# Nanobody design against an Alkalihalophilus lipoyl-binding domain-containing protein

Target, a lipoyl-binding domain-containing protein from Alkalihalophilus (possibly a single domain of it): MRMVREISSPCNGYIKNILVNRDDYVYEWQVLMMVQNETGESIPIHLSSSGYIDSLKVNIDKYIEKDTLIGHLVEDTLPCGSD

Starting nanobody: QVQLQESGGGLVQAGGSLRLSCAASGSTSSIRFTGWYRQAPGKEREFVAGINSYGITAYADSVKGRFTISRDNAKNTVYLQMNSLKPEDTAVYYCAVPVSKDGGGRYLPYGDNVYWGQGTQVTVSS

A model of the two together, with the target as the first chain:
């Protein structure tokens, strides 16, 4: 069974770094990208799930709003969690 | 509750090196990610480097290739090795740990669900 997780922005701001590409495997809590919020604070985006990046819908310096869909992660078939 | 204490800052000449330490205490088994941030006078706080529980690291472009983050699980300590230091690296350096949420939400723990240390000053002279 295949689970698809949404990757969304935790805040309003600008995408400053994208550290992964479509089809990359990523681990839980791996930093996927960074967003700079409106007070200038850099916030890393990571998920508690591991799997493959299915899509990314962002560009460097694009303004995004909180909860905007950024992309999707297809969880691998093994349960995720703490180690 | 997690408490964080940074150490290892100081004054160093450009081209020099420092190693910062972030010692964690309290509920340390819940830590899934540790990050280093820095804030220069009159500037915004910025992400420097981070490491997850699998040892996967991430670095800001401005420090990539010069800084290395690592972890010593026996000491509950995360290190930031800073080489080839530049005057632009002058800042207060903070370590931070996101709070894990049990039972419900997505694990995107940003903003006010973060434990911060008190900071350690790094000054790089030209």
């Amino acid at each position: 069974m295949r689970m698809v997780r949404e990757i969304s922005s935790p805040c309003n701001g600008y995408i400053k770094n994208i550290l992964v590409n479509r089809d990359d495997y990523v681990y839980e809590w791996q930093v996927l990208m960074m967003v700079q919020n409106e007070t200038g604070e850099s916030i890393p985006i990571h998920l508690s799930s591991s799997g493959y990046i299915d899509s990314l819908k962002v560009n460097i310096d694009k303004y995004i709003e909180k909860d905007t869909l950024i992309g999707h992660l297809v969880e691998d078939t093994l349960p995720c969690g703490s180690d | 509750q997690v408490q964080l204490q940074e150490s290892g800052g100081g004054l160093v000449q450009a081209g020099g090196s420092l190693r910062l330490s972030c010692a964690a205490s309290g509920s340390t088994s819940s830590i899934r990610f540790t990050g280093w941030y820095r804030q220069a006078p009159g500037k915004e706080r910025e992400f420097v480097a981070g490491i997850n529980s699998y040892g996967i690291t991430a670095y800001a472009d401005s420090v990539k290739g010069r800084f290395t983050i690592s972890r010593d699980n026996a000491k509950n300590t995360v290190y930031l090795q800073m080489n080839s230091l530049k005057p632009e690296d002058t800042a207060v350096y903070y370590c931070a740990v996101p709070v894990s949420k049990d039972g419900g939400g997505r694990y995107l723990p940003y903003g006010d669900n973060v434990y911060w240390g008190q900071g350690t000053q790094v000054t790089v002279s030209s």

Numbering is sequential along each chain and follows no antibody scheme. Every structure and binding outcome was computed, and nothing was measured.

The site comprised a target loop, Y27 to V31, and neighboring strands and loops. In the binder, CDR1 and CDR2 gathered around this loop, framework residue F47 lay against target M34, and CDR3 reached target W29, P10 and I43. Each trial modified the best design so far, called the parent sequence, and replacements were carried forward only where stated.

Trial 1. The replacements F33L/Y54W/Y110F altered three binder rings, which had touched target V31 and H46, Y27 and E28, and P10 and I43, respectively. Predicted association was strongly disfavored relative to the parent sequence. No reliable binding arrangement emerged, so the loss could not be traced to any one ring.

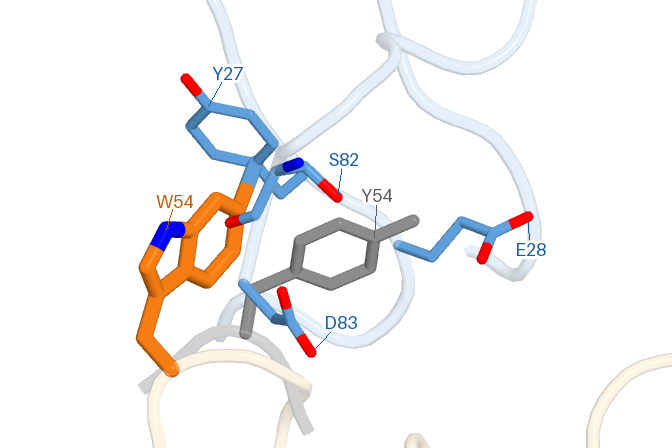
Y54W near target Y27, E28, S82 and D83, with the old side chain gray, the new one orange and target residues blue. Dashes in these pictures mark polar contacts in a single prediction; the text follows the consensus of the predictions, so the two can differ.

Trial 2. In F33L/S100M, binder F33 had rested against target V31 and H46, and S100 had grazed target W29. In the model, the pair appeared to leave the binder much worse at binding. Its placement was uncertain, but the recurrence of F33L suggested that leucine substituted poorly for a flat ring.

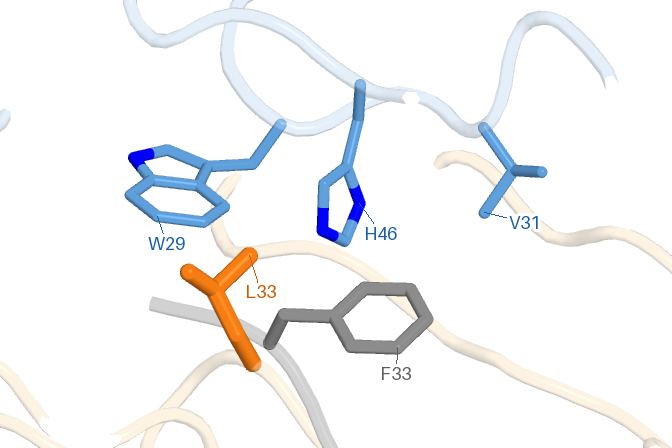
F33L overlaid on the parent complex, with target W29, V31 and H46.

Trial 3. S100T/P109L/Y110R changed two CDR3 residues that had brushed target W29 and H46, and the tyrosine lying against target P10 and I43. What it produced was essentially unaltered predicted binding, and the parent sequence was retained. None of the new residues made a lasting contact, suggesting that binder Y110 was dispensable at this stage.

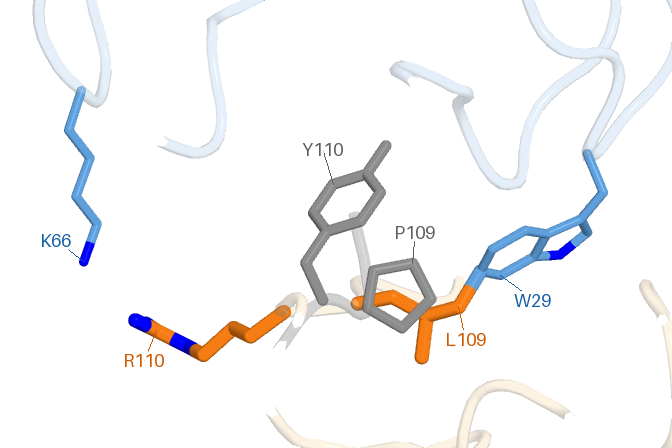
Y110R and P109L with target W29 and K66, the parent overlaid on the new pose.

Trial 4. Before G105D/R106S/Y110F, binder G105 had no stable contact, R106 grazed target S8 and D67, and Y110 met target P10 and I43. Predicted association was favored, and this variant became the parent sequence. D105 formed a salt bridge with target R5, S106 settled against target P10, and F110 had no steady partner. Charge pairing may have helped, although binder E44 also came against the like-charged target E41, and no replacement was tested alone.

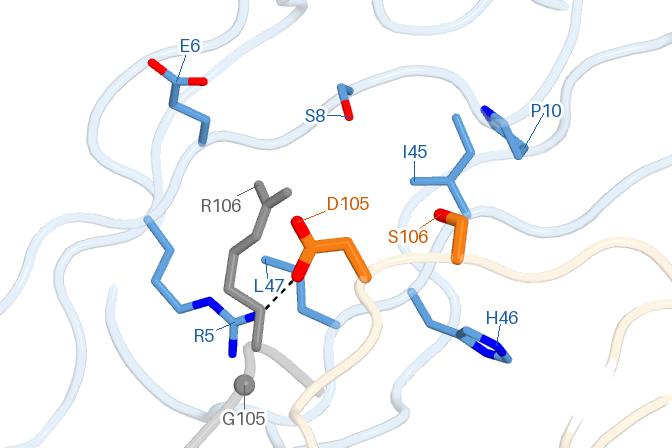
R106S and G105D near target R5, S8 and P10, the parent overlaid on the new pose.

Trial 5. N52S/G103D/G104L replaced an asparagine that had hydrogen-bonded to the target E28 backbone and touched target W29. Binder G103 had made a backbone hydrogen bond to target R5, and G104 had skimmed target S48. The modelled binder appeared worse at binding and had no dependable pose. Serine may have been too short to preserve the asparagine's bond, or losing two glycines may have constrained CDR3.

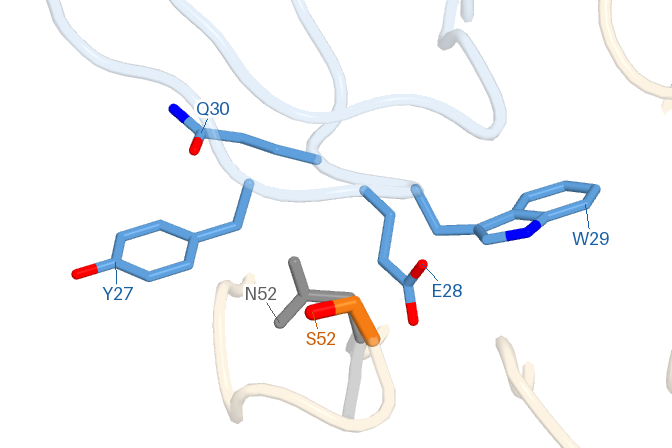
N52S beside target Y27, E28, W29 and Q30.

Trial 6. Y54G/G103D removed the ring lying against target Y27 and E28 and changed the glycine bonded to target R5. The result was weaker predicted binding. G54 lost the loop contacts and D103 only brushed target R5 and S48, losses that apparently outweighed a new contact between binder F110 and target I43.

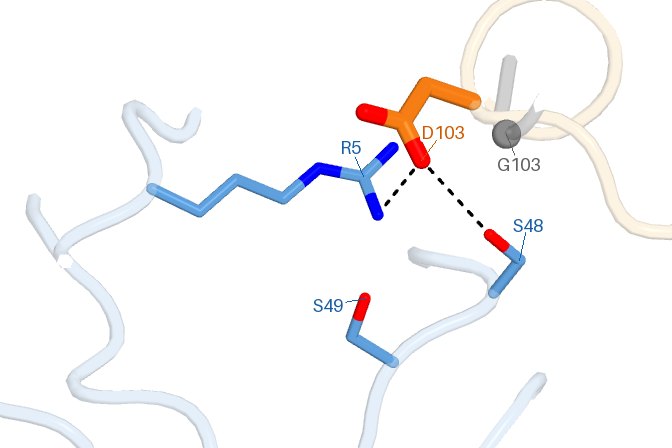
G103D with target R5, S48 and S49.

Trial 7. Y54G/A58G/G103D repeated those replacements and also removed the binder methyl group touching target V31. Computed association was disfavored relative to the parent sequence, and no trustworthy pose was found. Because the other two replacements had already been costly together, the effect of A58G remained unclear.

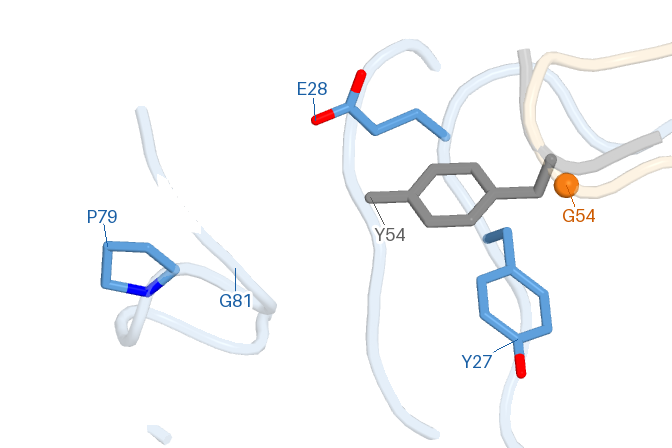
Y54G with target Y27, E28, P79 and G81.

Trial 8. R32Y/N52T/P98A changed three binder residues surrounding target W29, with N52 also bonded to the target E28 backbone. In the model, this left the binder far worse at binding. The new contacts could not be established, but disruption of the enclosure around the large tryptophan ring was a plausible cause.

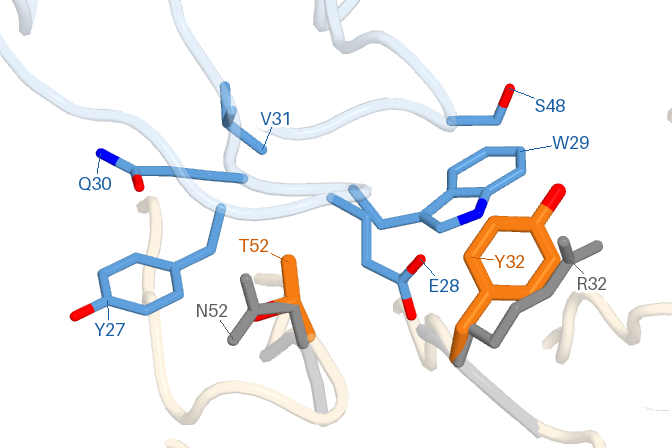
R32Y and N52T overlaid on the parent complex, near target E28 and W29.

Trial 9. In F33Y/Y54M/I56Y, binder F33 had contacted target W29, V31 and H46, while Y54 and I56 had shared target Y27 and reached E28 and Q30, respectively. The combination produced much weaker predicted binding, with no well-defined complex. Enlarging two side chains while removing the ring from a third probably spoiled the fit to the target loop.

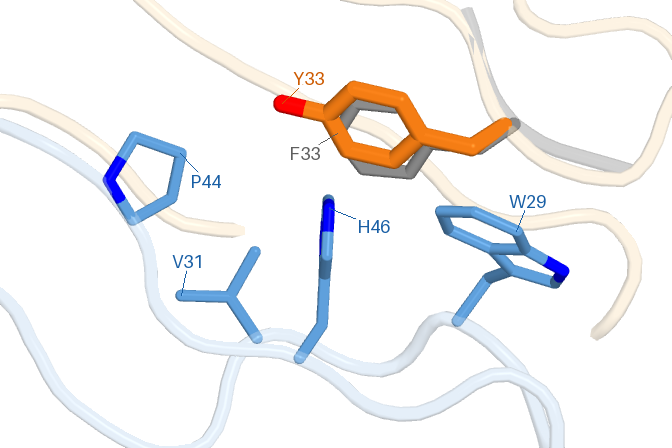
F33Y overlaid on the parent complex, with target W29, V31, P44 and H46.

Trial 10. Y54F/G103A/F110Y changed the ring against target Y27 and E28, the glycine bonded to target R5, and a phenylalanine without a steady partner. Predicted association was favored, and the variant became the parent sequence. F54 kept both contacts, suggesting that the hydroxyl was unnecessary. A103 lost the bond, while the restored Y110 met target I43. Their separate contributions were unresolved.

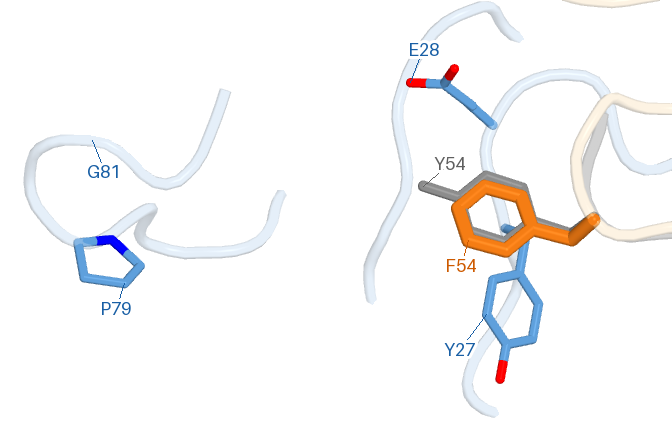
Y54F with target Y27, E28, P79 and G81.

Trial 11. Before F54L/G104L/D105E, binder F54 touched target Y27 and E28, G104 made a backbone hydrogen bond to target R5, and D105 grazed target L47. The modelled binder appeared much worse at binding. E105 formed a salt bridge with target R5 and leaned on L47, but L54 reached only target Y27. Binder L108 took over from Y110 at target I43, and binder F47 lost a backbone hydrogen bond with target S42. The charge pair apparently could not offset these losses.

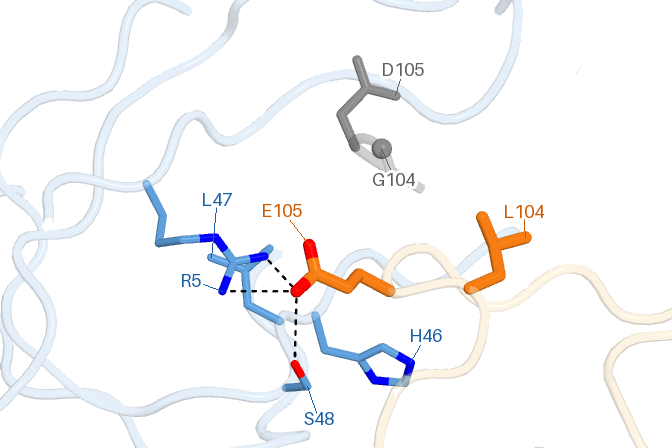
D105E and G104L near target R5 and L47, the parent overlaid on the new pose.

Trial 12. F33P/G104N replaced the ring among target W29, V31 and H46 and the glycine bonded to target R5. What followed was far weaker predicted binding, without a credible pose. Proline lacks both an aromatic face and a backbone amide hydrogen, so it may have removed contacts and distorted CDR1.

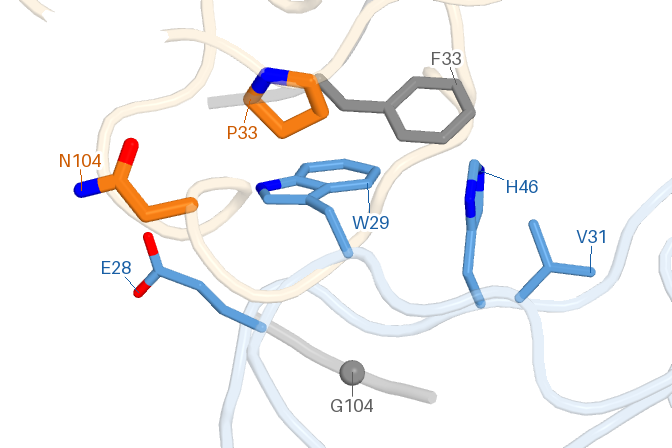
G104N and F33P overlaid on the parent complex, with target E28, W29, V31 and H46.

Trial 13. In K101R/L108Y/Y110D, binder K101 had no regular partner, L108 had touched target P10, and Y110 had touched target I43. Predicted association was disfavored. Y108 contacted target P10, C11 and I43 and hydrogen-bonded to target N37 and E41, but R101 and D110 were unengaged, and binder E46 parted from target E41. The added contacts may have cost more valuable ones.

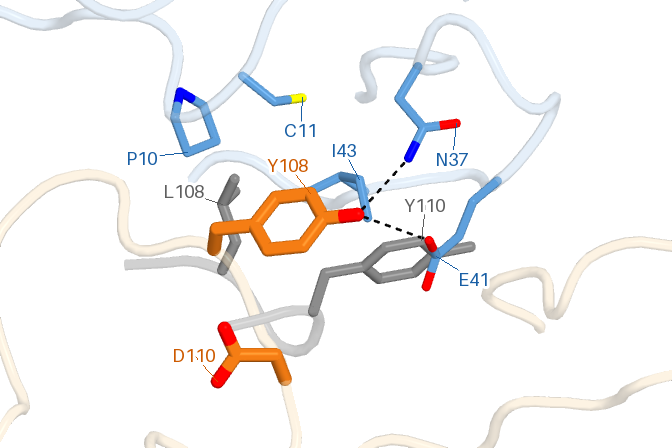
L108Y and Y110D near target P10, N37, E41 and I43, the parent overlaid on the new pose.

Trial 14. R32K/G104Y/D105G replaced an arginine that had paired with target E28 and touched W29, the glycine bonded to target R5, and the aspartate grazing target L47. In the model, the binder appeared far worse at binding. Yet K32 retained both partners, Y104 touched target R5, and binder Y104 and A103 made backbone hydrogen bonds to target S48 and S49, respectively. These contacts did not explain the loss.

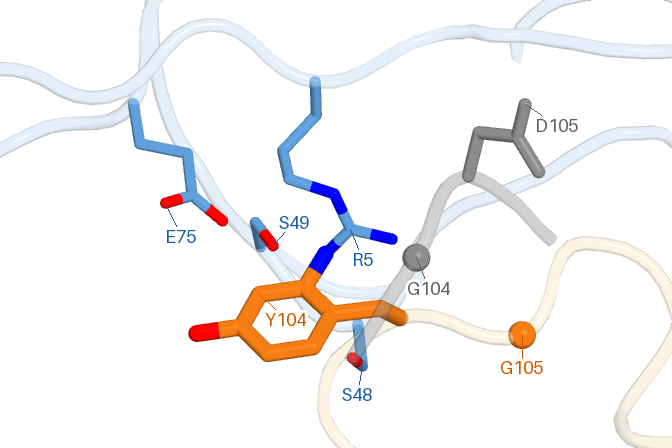
G104Y and D105G near target R5, S48 and S49, the parent overlaid on the new pose.

Trial 15. G104S/Y107R changed the glycine bonded to target R5 and a tyrosine resting on target W29. The pair produced tighter predicted binding and entered the parent sequence. S104 made no lasting contact, whereas R107 formed a salt bridge with target D67, hydrogen-bonded to the target S9 backbone and lay along target P10. Binder Y110 also gained target P10 and C11. Arginine's long chain and charged tip plausibly suited this patch, although S104 may have helped reshape the loop.

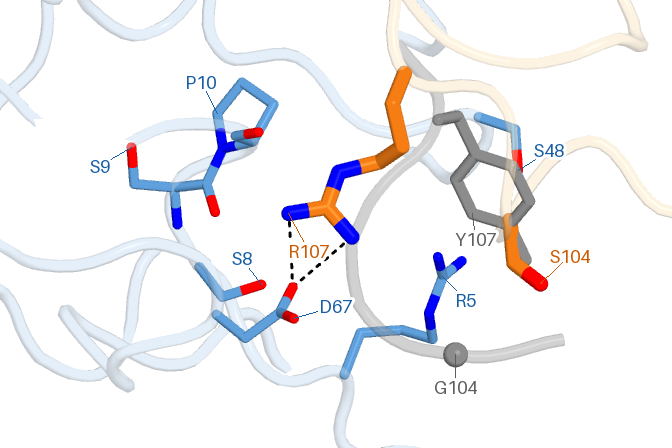
Y107R and G104S near target R5, S9, P10 and D67, the parent overlaid on the new pose.

Trial 16. S53Q/Y59I/L108Y altered binder residues in glancing contact with the target: S53 at E28, Y59 at M34, and L108 at I43, P44 and H46. Predicted association was strongly disfavored. Q53 hydrogen-bonded to target E28, I59 stayed peripheral, and Y108 took the place of Y110 against target P10. Binder R107 and E44 lost hydrogen bonds to target S9 and E41, suggesting that the added ring unsettled the interface.

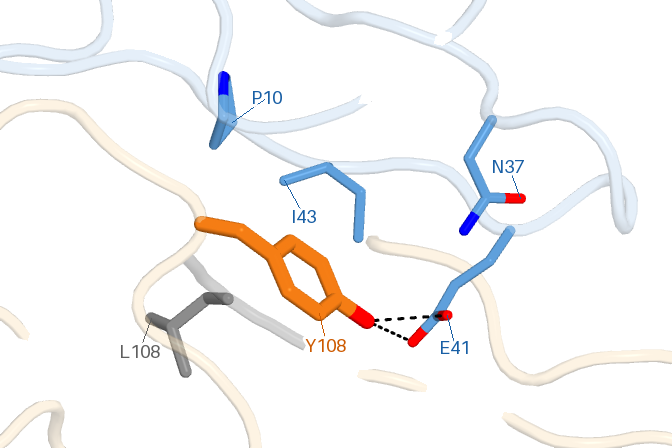
L108Y with target P10, N37, E41 and I43, the parent overlaid on the new pose.

Trial 17. F33A/I56V/R107Y changed the ring among target W29, V31 and H46, the isoleucine against target Y27 and Q30, and the arginine spanning target S9, P10 and D67. The modelled binder appeared much worse at binding and could not be reliably placed. Lost nonpolar surface and the missing positive charge may both have contributed.

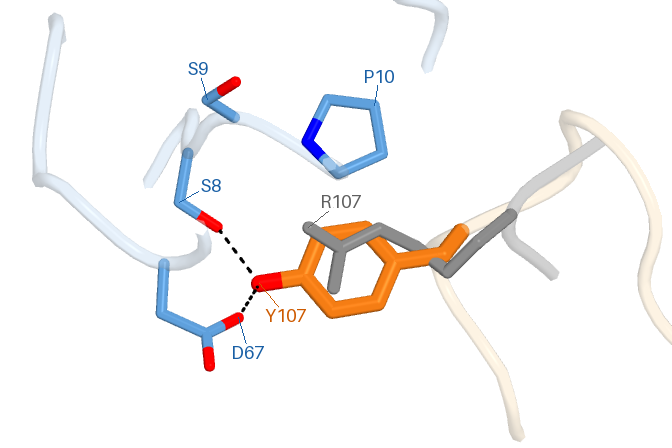
R107Y with target S8, S9, P10 and D67.

Trial 18. F33Y/S53N/L108V added a hydroxyl to the same CDR1 ring and changed the residues brushing target E28 and target I43, P44 and H46. It produced far weaker predicted binding. Y33 lost target V31, N53 was unengaged, and V108 moved to target W29. Binder F47 and R107 lost their hydrogen bonds to target S42 and S9, and binder P109 left target I43. Either the hydroxyl or a CDR3 shift could have been responsible.

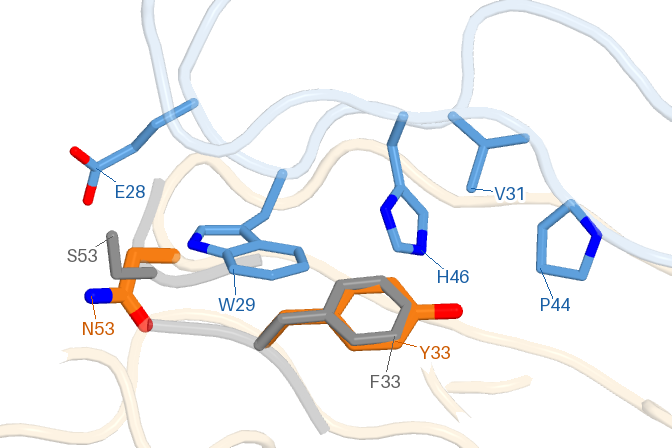
F33Y and S53N with target E28, W29, V31, P44 and H46.

Trial 19. K101S/L108F replaced a lysine without a stable contact and the leucine skimming target I43, P44 and H46. Computed association was strongly disfavored. S101 remained free, while F108 met target W29 and H46. Binder R107 lost target S9 and P10, and binder F47 lost its bond to target S42, suggesting that the new ring drew CDR3 out of position.

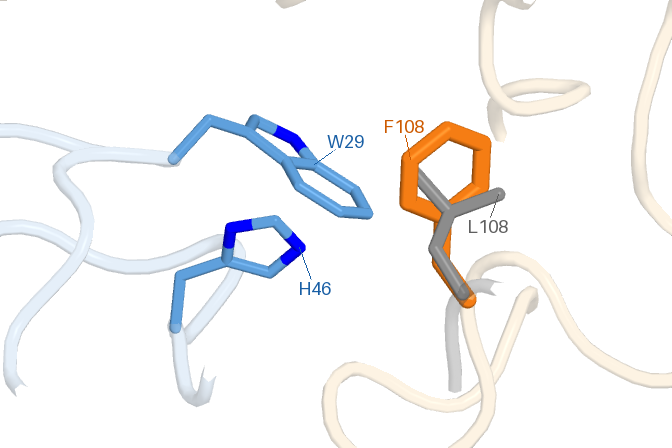
L108F with target W29 and H46.

The best design came from trial 15. It carried Y54F/G103A/G104S/G105D/R106S/Y107R and was predicted to bind far better than the starting nanobody, with moderate confidence in the modelled interface.

Final nanobody: QVQLQESGGGLVQAGGSLRLSCAASGSTSSIRFTGWYRQAPGKEREFVAGINSFGITAYADSVKGRFTISRDNAKNTVYLQMNSLKPEDTAVYYCAVPVSKDASDSRLPYGDNVYWGQGTQVTVSS

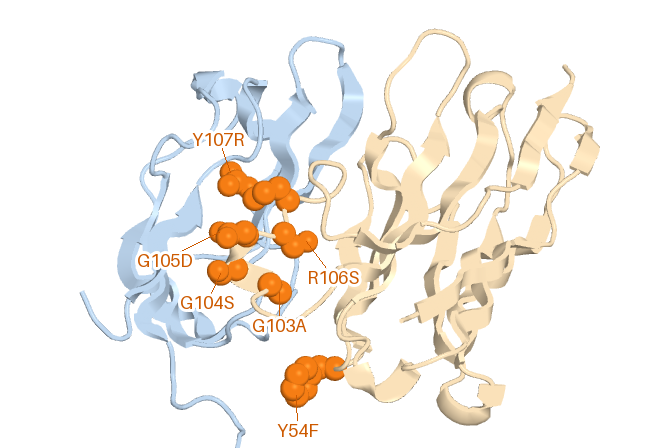
The final complex, with the target pale blue, the binder pale orange and side chains that differ from the start as orange spheres.

Overall, the predictions favored a binder that enclosed the target loop around W29. Binder F33 supplied a plain aromatic ring, R32 a salt bridge to target E28, and N52 a hydrogen bond to that residue's backbone. Position 54 suited phenylalanine or tyrosine, with nonpolar I56 and A58 nearby, while compact P98, A103 and S106 bordered target W29. At a second patch, the predictions favored binder R107 against target S9, P10 and D67, with Y110 over target P10, C11 and I43. Framework F47 added a backbone hydrogen bond to target S42.

The predictions disfavored every variant that replaced binder R32, F33, N52, I56 or L108, introduced aspartate at 103, or put tryptophan or a nonaromatic residue at 54, although these changes always came with others. They also argued against gaining new contacts, particularly through a ring at binder position 108, at the expense of the hydrogen bonds to target S9 and S42.